# Reading a minibinder's interface with a MarR family regulator

The binder covers a helical surface of a bacterial MarR family DNA-binding transcriptional regulator, where aromatic and aliphatic side chains lie among charged ones. It is a 94-residue minibinder that meets this surface with helices 1, 2 and 4.

Target sequence: MHEAVARRAGLSGTDHKYLGFLIEKGQMTAGELSTLTGLTTGAVTGLIDRFEKKNLVKRRFAQDDRRKVIIEPNTEIILSLLVPLYEEFRSKSEELMASFSNEEIKVIETYFSKAIDIMTETTHKLNGKQS

Starting binder: SSDARFLRILVALVPFLNEDNIFPFLQVIYFLILEVKSDIRKSKDEEEKEELLEVLRQIIPLLEFIGEKFPDDKIVQEIVSIKKNRIENFLASQ

A model of the two together, with the target as the first chain:
């Protein structure tokens, strides 16, 4: 689903991921983006070049250091790409939930809660002796 | 409320989260937070407003479970931290 929306917008699935991260953080330096993603400086520059060409981000220089490149997302434009996916997911999820009674949903939630507890207990037993 | 029911759907999906779907899931949470904040601003009923504030409060443990599930993913950890801080600051301002 995300990959199909990204292709319609002319972006790879990985590009879509990084745009989502940028709107979350608001702005960051190119160095911070490299550190958080593990991408090389050249890969970050290429990513930013693609986004700027599509008007998804803006580049500016920090007032106190012209070598620091600050990446600002164009949040309104990025959100316009992401909103249709969210709306489709929410609508389909609410339709699916409406096909079950409240009691049936409670049973499903209880089952998954208990399954998570079993998985967590098993994980602790596997890792508990190594700390 | 419909926001509370949607949050329960998201909580039920946590066991199925993996490297392929975690970032779309975090995006859904982003939009849910925006919608709940918008619904709080529009509400004229104090009881409804308190229910919506409780939805925001319940997103925090969801985010904590996500953080525990992806302990080595720096992007997930940063997003979880940002979302939690923003929710906490919003709640403190109410």
């Amino acid at each position: 689903m995300h990959e199909a929306v990204a292709r319609r917008a002319g972006l790879s699935g990985t590009d879509h991921k990084y745009l989502g991260f940028l709107i979350e953080k608001g702005q960051m330096t190119a160095g911070e983006l490299s550190t958080l993603t593990g991408l090389t400086t050249g890969a970050v520059t290429g990513l930013i070049d693609r986004f700027e060409k599509k008007n998804l981000v803006k580049r500016r220089f920090a007032q106190d250091d012209r070598r620091k490149v600050i990446i600002e997302p164009n949040t309104e434009i990025i959100l316009s790409l992401l909103v249709p996916l969210y709306e489709e997911f929410r609508s389909k999820s609410e339709e699916l939930m409406a096909s079950f009674s409240n009691e049936e949903i409670k049973v499903i939630e209880t089952y998954f809660s208990k399954a998570i507890d079993i998985m967590t207990e098993t994980t602790h037993k596997l890792n508990g002796k190594q700390s | 409320s419909s926001d509370a029911r949607f949050l329960r759907i998201l909580v039920a999906l946590v066991p199925f989260l993996n490297e392929d779907n975690i970032f779309p899931f975090l995006q859904v949470i982003y939009f849910l937070i925006l919608e709940v904040k918008s619904d709080i601003r529009k509400s004229k009923d104090e009881e409804e407003k308190e229910e919506l504030l409780e939805v925001l409060r319940q997103i925090i443990p969801l985010l904590e479970f996500i953080g525990e599930k992806f302990p080595d993913d720096k992007i997930v950890q940063e997003i979880v931290s940002i979302k939690k801080n923003r929710i906490e600051n919003f709640l403190a301002s109410q």

Every structure and outcome here is a computational prediction, unverified by experiment. All substitutions are in the binder, and each variant is made from and compared with the best design so far.

## Variant 1

Q: Is F6E+P15L+K74Q+E78M affinity-enhancing, affinity-reducing or affinity-neutral?

A: Strongly affinity-reducing, by prediction. In helix 1, F6 lies against target Y86, F89, R90 and S93. Glutamate makes polar bonds to Y86 and R90 instead, probably a poor trade for an aromatic ring. M78 also gives up the salt bridge to target K25.

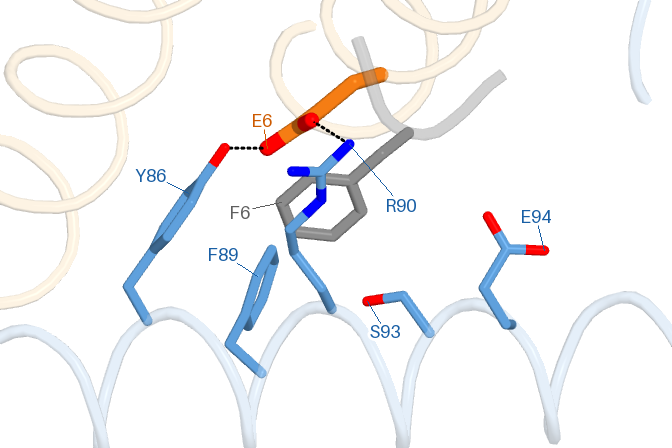
F6E near target Y86, F89 and R90, with the old side chain gray, the new one orange and target residues blue. In every panel, a dashed line is a polar contact in that particular model; the discussion ignores those that don't recur across predictions.

## Variant 2

Q: What binding outcome is expected for L10I+I75V+E78D+I82V?

A: Likely impaired. I10 loses target F89. In helix 4, V75 exchanges target F21 and T37 for L36, D78 leaves F21, and V82 leaves K25. The shorter side chains seem to loosen the fit, although the salt bridge from position 78 survives.

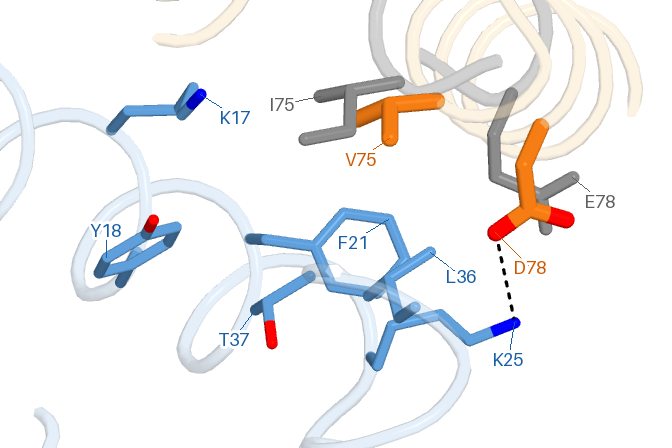
I75V+E78D near target F21, K25, L36 and T37.

## Variant 3

Q: Is binding lost with D3F+F31Y+E35R+R86M?

A: Yes, predicted binding declines sharply, and the binder cannot be placed reliably. Originally, D3 and E35 pair with target R90, and binder R86 with target E24. Removing those charge pairs and putting arginine near R90 could plausibly explain the decline.

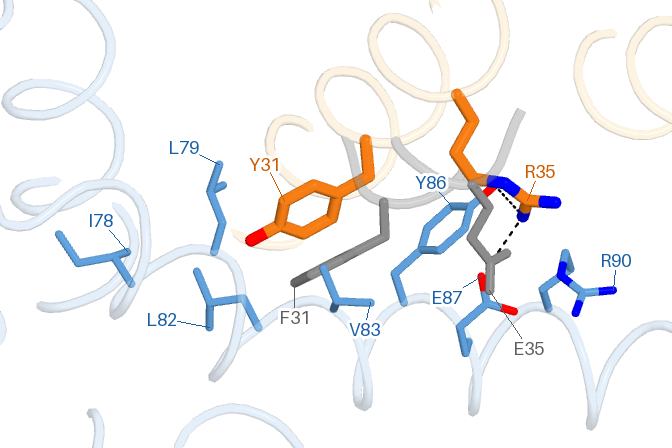
F31Y+E35R near target L79, L82, Y86 and R90.

## Variant 4

Q: Does R5E+F6W+Y30Q+E35R disrupt association with the target?

A: Yes, association is predicted to be severely disrupted. The binding arrangement is too uncertain to read new contacts. E35R again risks repelling target R90, while Y30Q removes a ring that rests on target I23, E24 and L79.

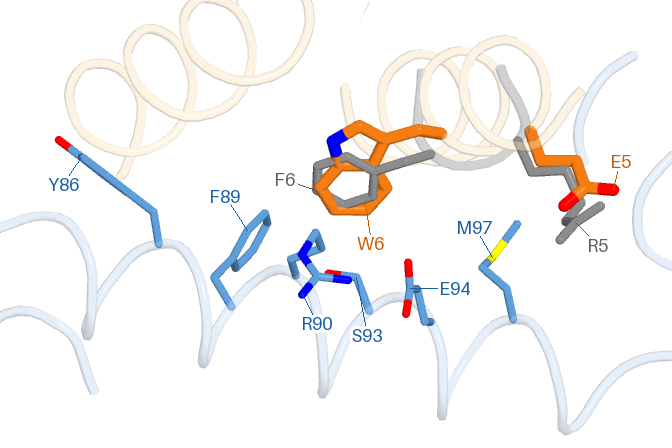
R5E+F6W near target F89, R90, S93 and M97.

## Variant 5

Q: Does I9F make the binder stick better?

A: Yes, it improves predicted binding. Isoleucine in helix 1 touches target S93 and M97; phenylalanine keeps both and also reaches F89. The larger ring probably covers this nonpolar patch more fully. I9F is carried forward.

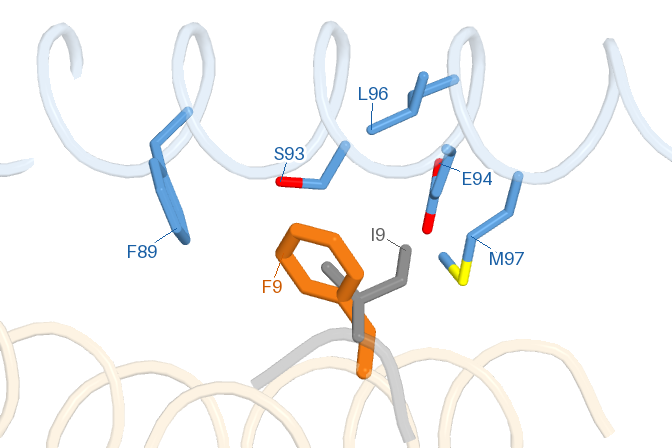
I9F near target F89, S93 and M97.

## Variant 6

Q: How would you categorise the effect of R8N+F9I+L10M+E35I on affinity?

A: It is predicted to be strongly affinity-reducing. Positions 9 and 10 both withdraw from target F89. N8 loses the salt bridge to target E109, though binder R5 takes it up, and I35 cannot make glutamate's polar bonds to target Y86 and R90.

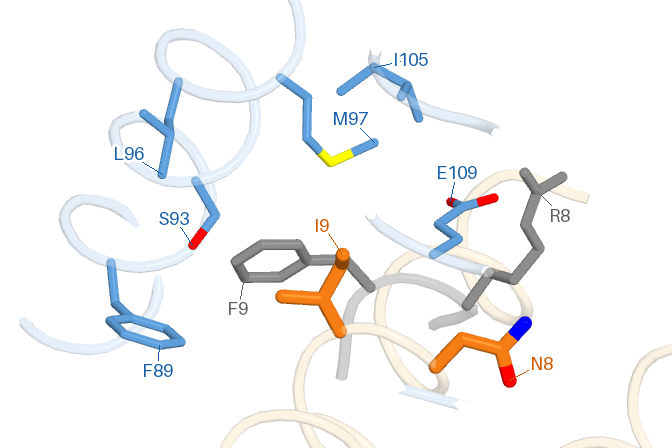
R8N+F9I near target F89, M97 and E109.

## Variant 7

Q: What is the expected outcome of F23H?

A: Binding is likely comparable. Either ring at this helix 2 position leans against target K17, suggesting that a smaller, more polar ring serves equally well. The substitution is not adopted here.

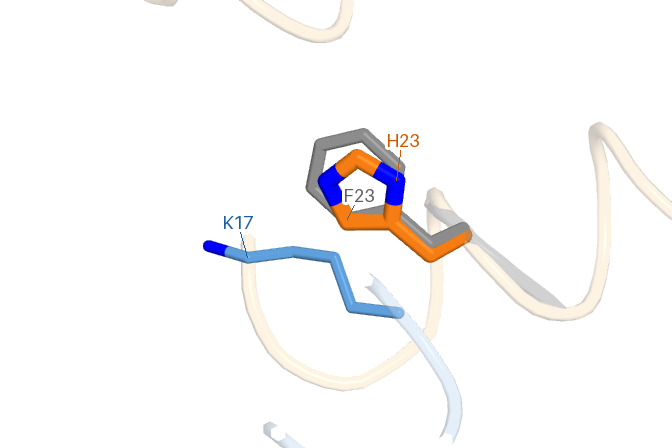
F23H beside target K17.

## Variant 8

Q: Is binding lost with F9E+F31W+E78D+I82L?

A: Yes, modelled binding falls steeply. E9 retains only target M97, bringing a charge to a largely nonpolar patch. The bulkier W31 loses target L82, and D78 no longer pairs with target K25. Binder L82 preserves isoleucine's contacts, making it a less likely cause.

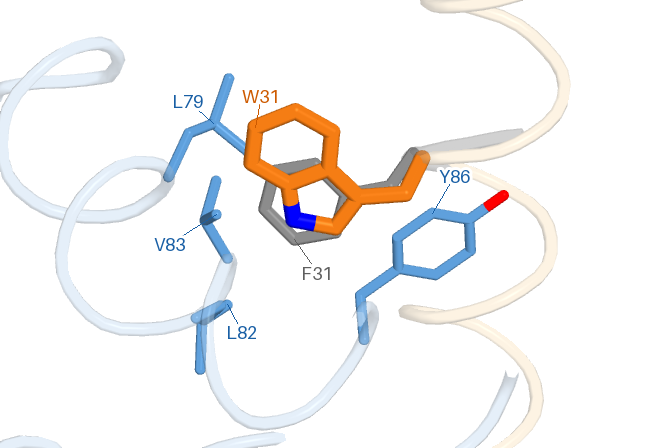
F31W near target L79, L82, V83 and Y86, with the old binder laid onto the new pose.

## Variant 9

Q: Does P24I disrupt association?

A: No, predicted association is essentially unaffected. Proline in helix 2 touches target H16, and isoleucine adds H2. That extra contact brings no evident benefit, and the best design so far stands.

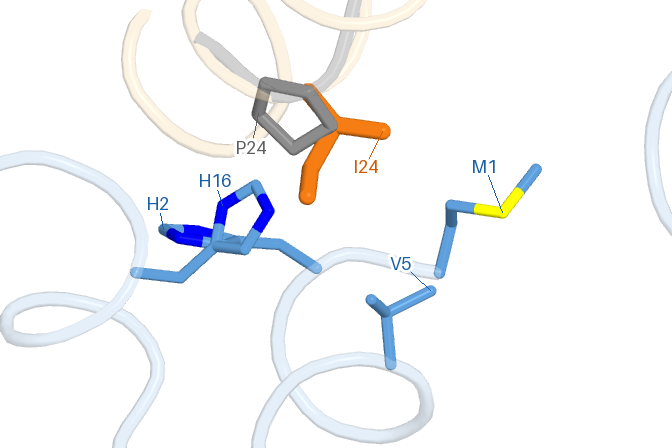
P24I near target H2 and H16.

## Variant 10

Q: Does L10E+P15N+F31Y+E78Y make the binder stick better?

A: No, it makes predicted binding much worse. E10 only grazes target F89, and Y78 touches target K25 without a salt bridge. Y31 keeps phenylalanine's neighbours, but its hydroxyl may be unwelcome among target L79, L82 and V83.

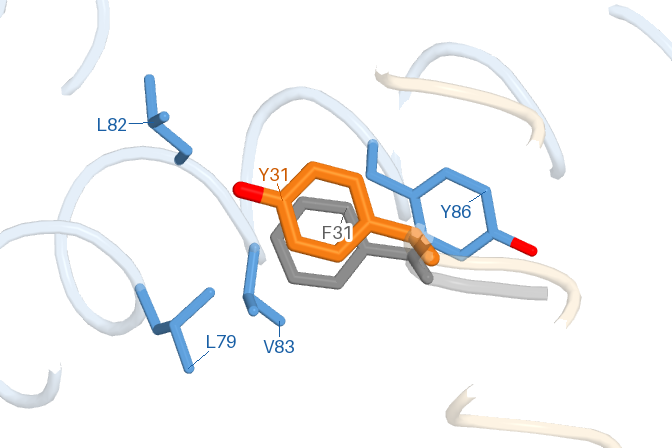
F31Y near target L79, L82, V83 and Y86.

## Variant 11

Q: Does L10E+P24Y+L32I+E35V enhance affinity, reduce it or leave it unchanged?

A: It reduces predicted affinity. V35 abandons target Y86 and R90, and binder F9 slips off target F89. E10 still touches F89, but a carboxylate is a poor partner for that ring. Y24 reaches target H2, evidently without compensating.

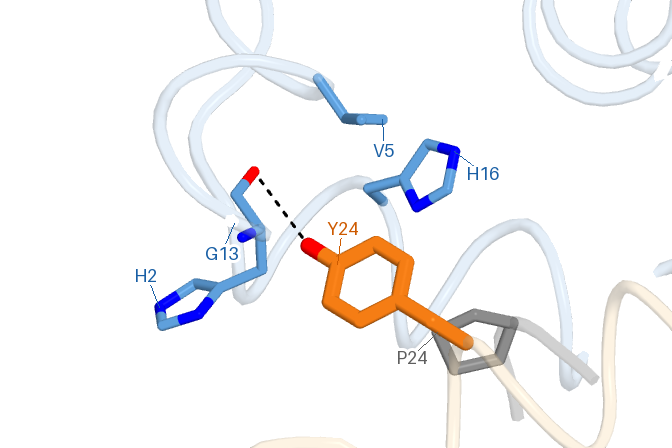
P24Y near target H2 and H16.

## Variant 12

Q: What should we expect from D3N+F31Y+D73N+E78S?

A: Binding is likely much impaired. N3 reduces the salt bridge with target R90 to a hydrogen bond, and S78 loses the one with target K25. Y31 again brings a hydroxyl to nonpolar neighbours. Loop position 73 has no lasting target contact either way.

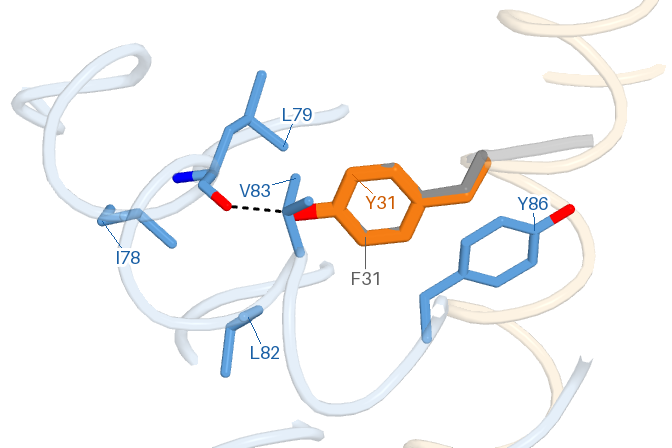
F31Y among target L79, L82, V83 and Y86.

## Variant 13

Q: Is binding lost with D3Y+R5W+F23Y+E35S?

A: Yes, predicted binding declines. W5 extends beyond target M97 to I105 and E109, but binder F9 loses M97. With Y3 and S35, neither acid remains to pair with target R90, which may outweigh the added surface.

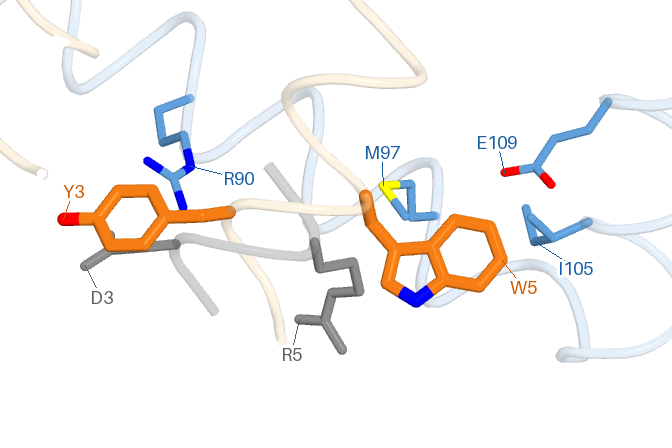
D3Y+R5W near target R90, M97, I105 and E109.

## Variant 14

Q: Does F6D+P24D+L32Q+E35F disrupt association?

A: Yes, modelled association is badly disrupted. D6 forms a salt bridge with target R90 but surrenders Y86, F89 and S93. F35 lies along target Y86, E87 and R90 without polar bonds. Ring and acid have in effect traded places, and the target seems to prefer the original arrangement.

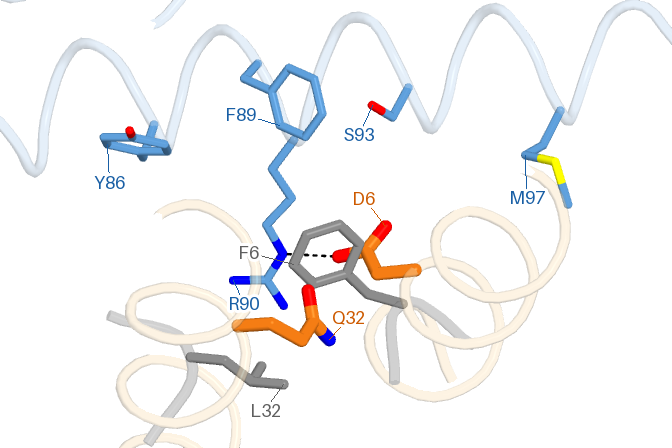
F6D+L32Q near target Y86, F89, R90 and S93.

## Variant 15

Q: Does F23H+P24I+Q27I+L32M make the binder stick better?

A: Yes, it improves predicted binding, and all four helix 2 substitutions are carried forward. Q27 touches only target L82, whereas I27 also covers H16 and G20; I24 now reaches target L85. H23 stays by target K17, and M32 merely brushes target Y86. Since F23H and P24I are each neutral alone, nonpolar packing from I27 is a plausible contributor, though it is not tested separately.

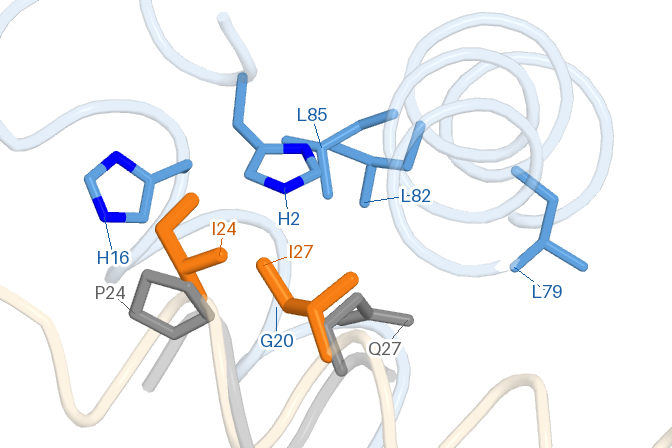
P24I+Q27I near target H16, G20, L82 and L85.

## Variant 16

Q: Is R86K affinity-enhancing, affinity-reducing or affinity-neutral?

A: Affinity-neutral, by prediction. Lysine in helix 4 reproduces both arginine's salt bridge to target E24 and its hydrogen bond to that residue's backbone. Either positive side chain appears adequate, and arginine stays.

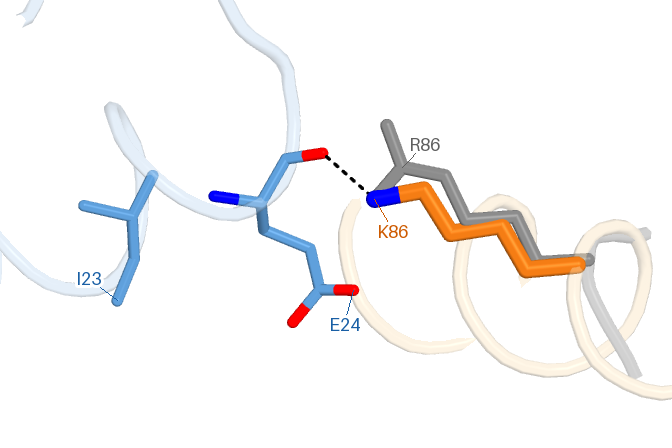
R86K near target I23 and E24.

## Variant 17

Q: What binding outcome is expected for I27L?

A: Likely comparable. Leucine covers the same target residues, H16, G20 and L82, so the branching of this nonpolar side chain seems to matter little. Isoleucine is retained.

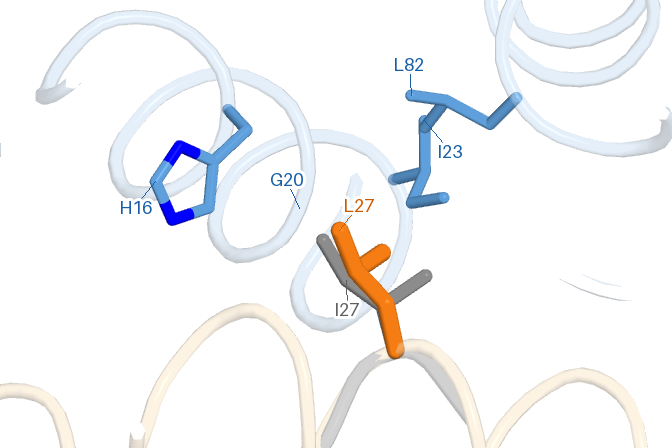
I27L near target H16, G20 and L82.

## Variant 18

Q: Is binding lost with I24L+I27L+E35D+I79A?

A: No, predicted binding is preserved. D35 maintains glutamate's hydrogen bond to target Y86 and salt bridge to R90. L24 and L27 lose target H16, and A79 scarcely reaches target F21 and E24. New hydrogen bonds from binder S2 to target R90 and E94 may offset this. Nothing is carried forward.

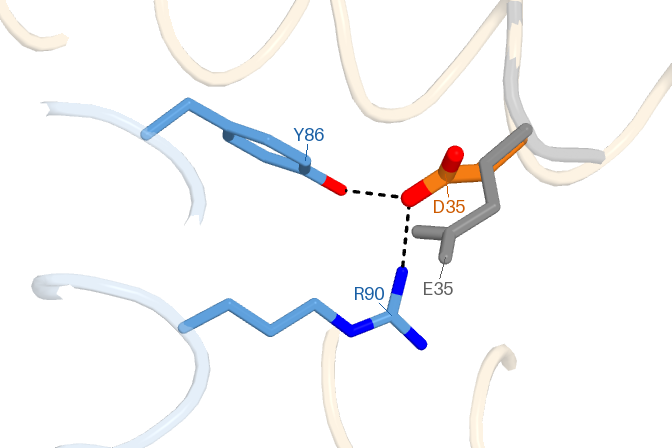
E35D near target Y86 and R90.

## What this target wants from a binder

The best design overall is variant 15, carrying I9F+F23H+P24I+Q27I+L32M. It is predicted to bind far better than the start, with a confidently modelled interface.

Final binder: SSDARFLRFLVALVPFLNEDNIHIFLIVIYFMILEVKSDIRKSKDEEEKEELLEVLRQIIPLLEFIGEKFPDDKIVQEIVSIKKNRIENFLASQ

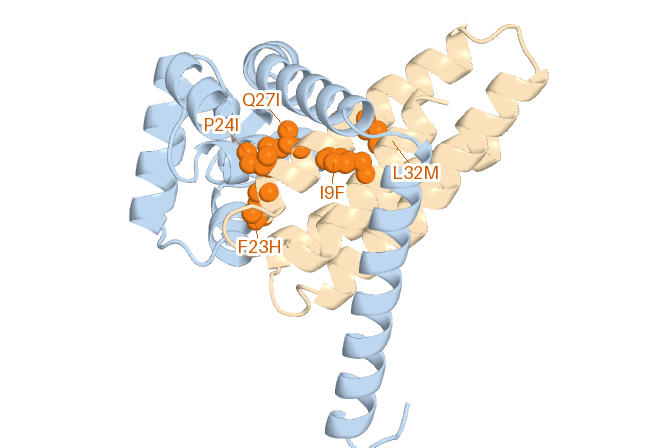
The final complex, with the target pale blue, the binder pale orange and side chains that differ from the start as orange spheres.

The predictions favor a nonpolar centre. Binder F6, F9, L10 and V28 gather around target F89, while binder F31 sits among target L79, L82, V83 and Y86. Phenylalanine at 9 is the only substitution that improves predicted binding alone. Isoleucine or leucine at 27 suits the patch formed by target H16, G20 and L82.

Around that centre, they favor matched charges: acids at binder 3 and 35 for target R90, glutamate at 78 for target K25, and arginine or lysine at 86 for target E24. Aspartate appears acceptable at 35, and binder positions 23 and 24 allow some variety.

The predictions argue against acids at binder 6, 9 or 10, tyrosine or tryptophan at 31, loss of the acid at 35, and replacement of E78. These warnings come from combined substitutions, so each individual cost remains an inference.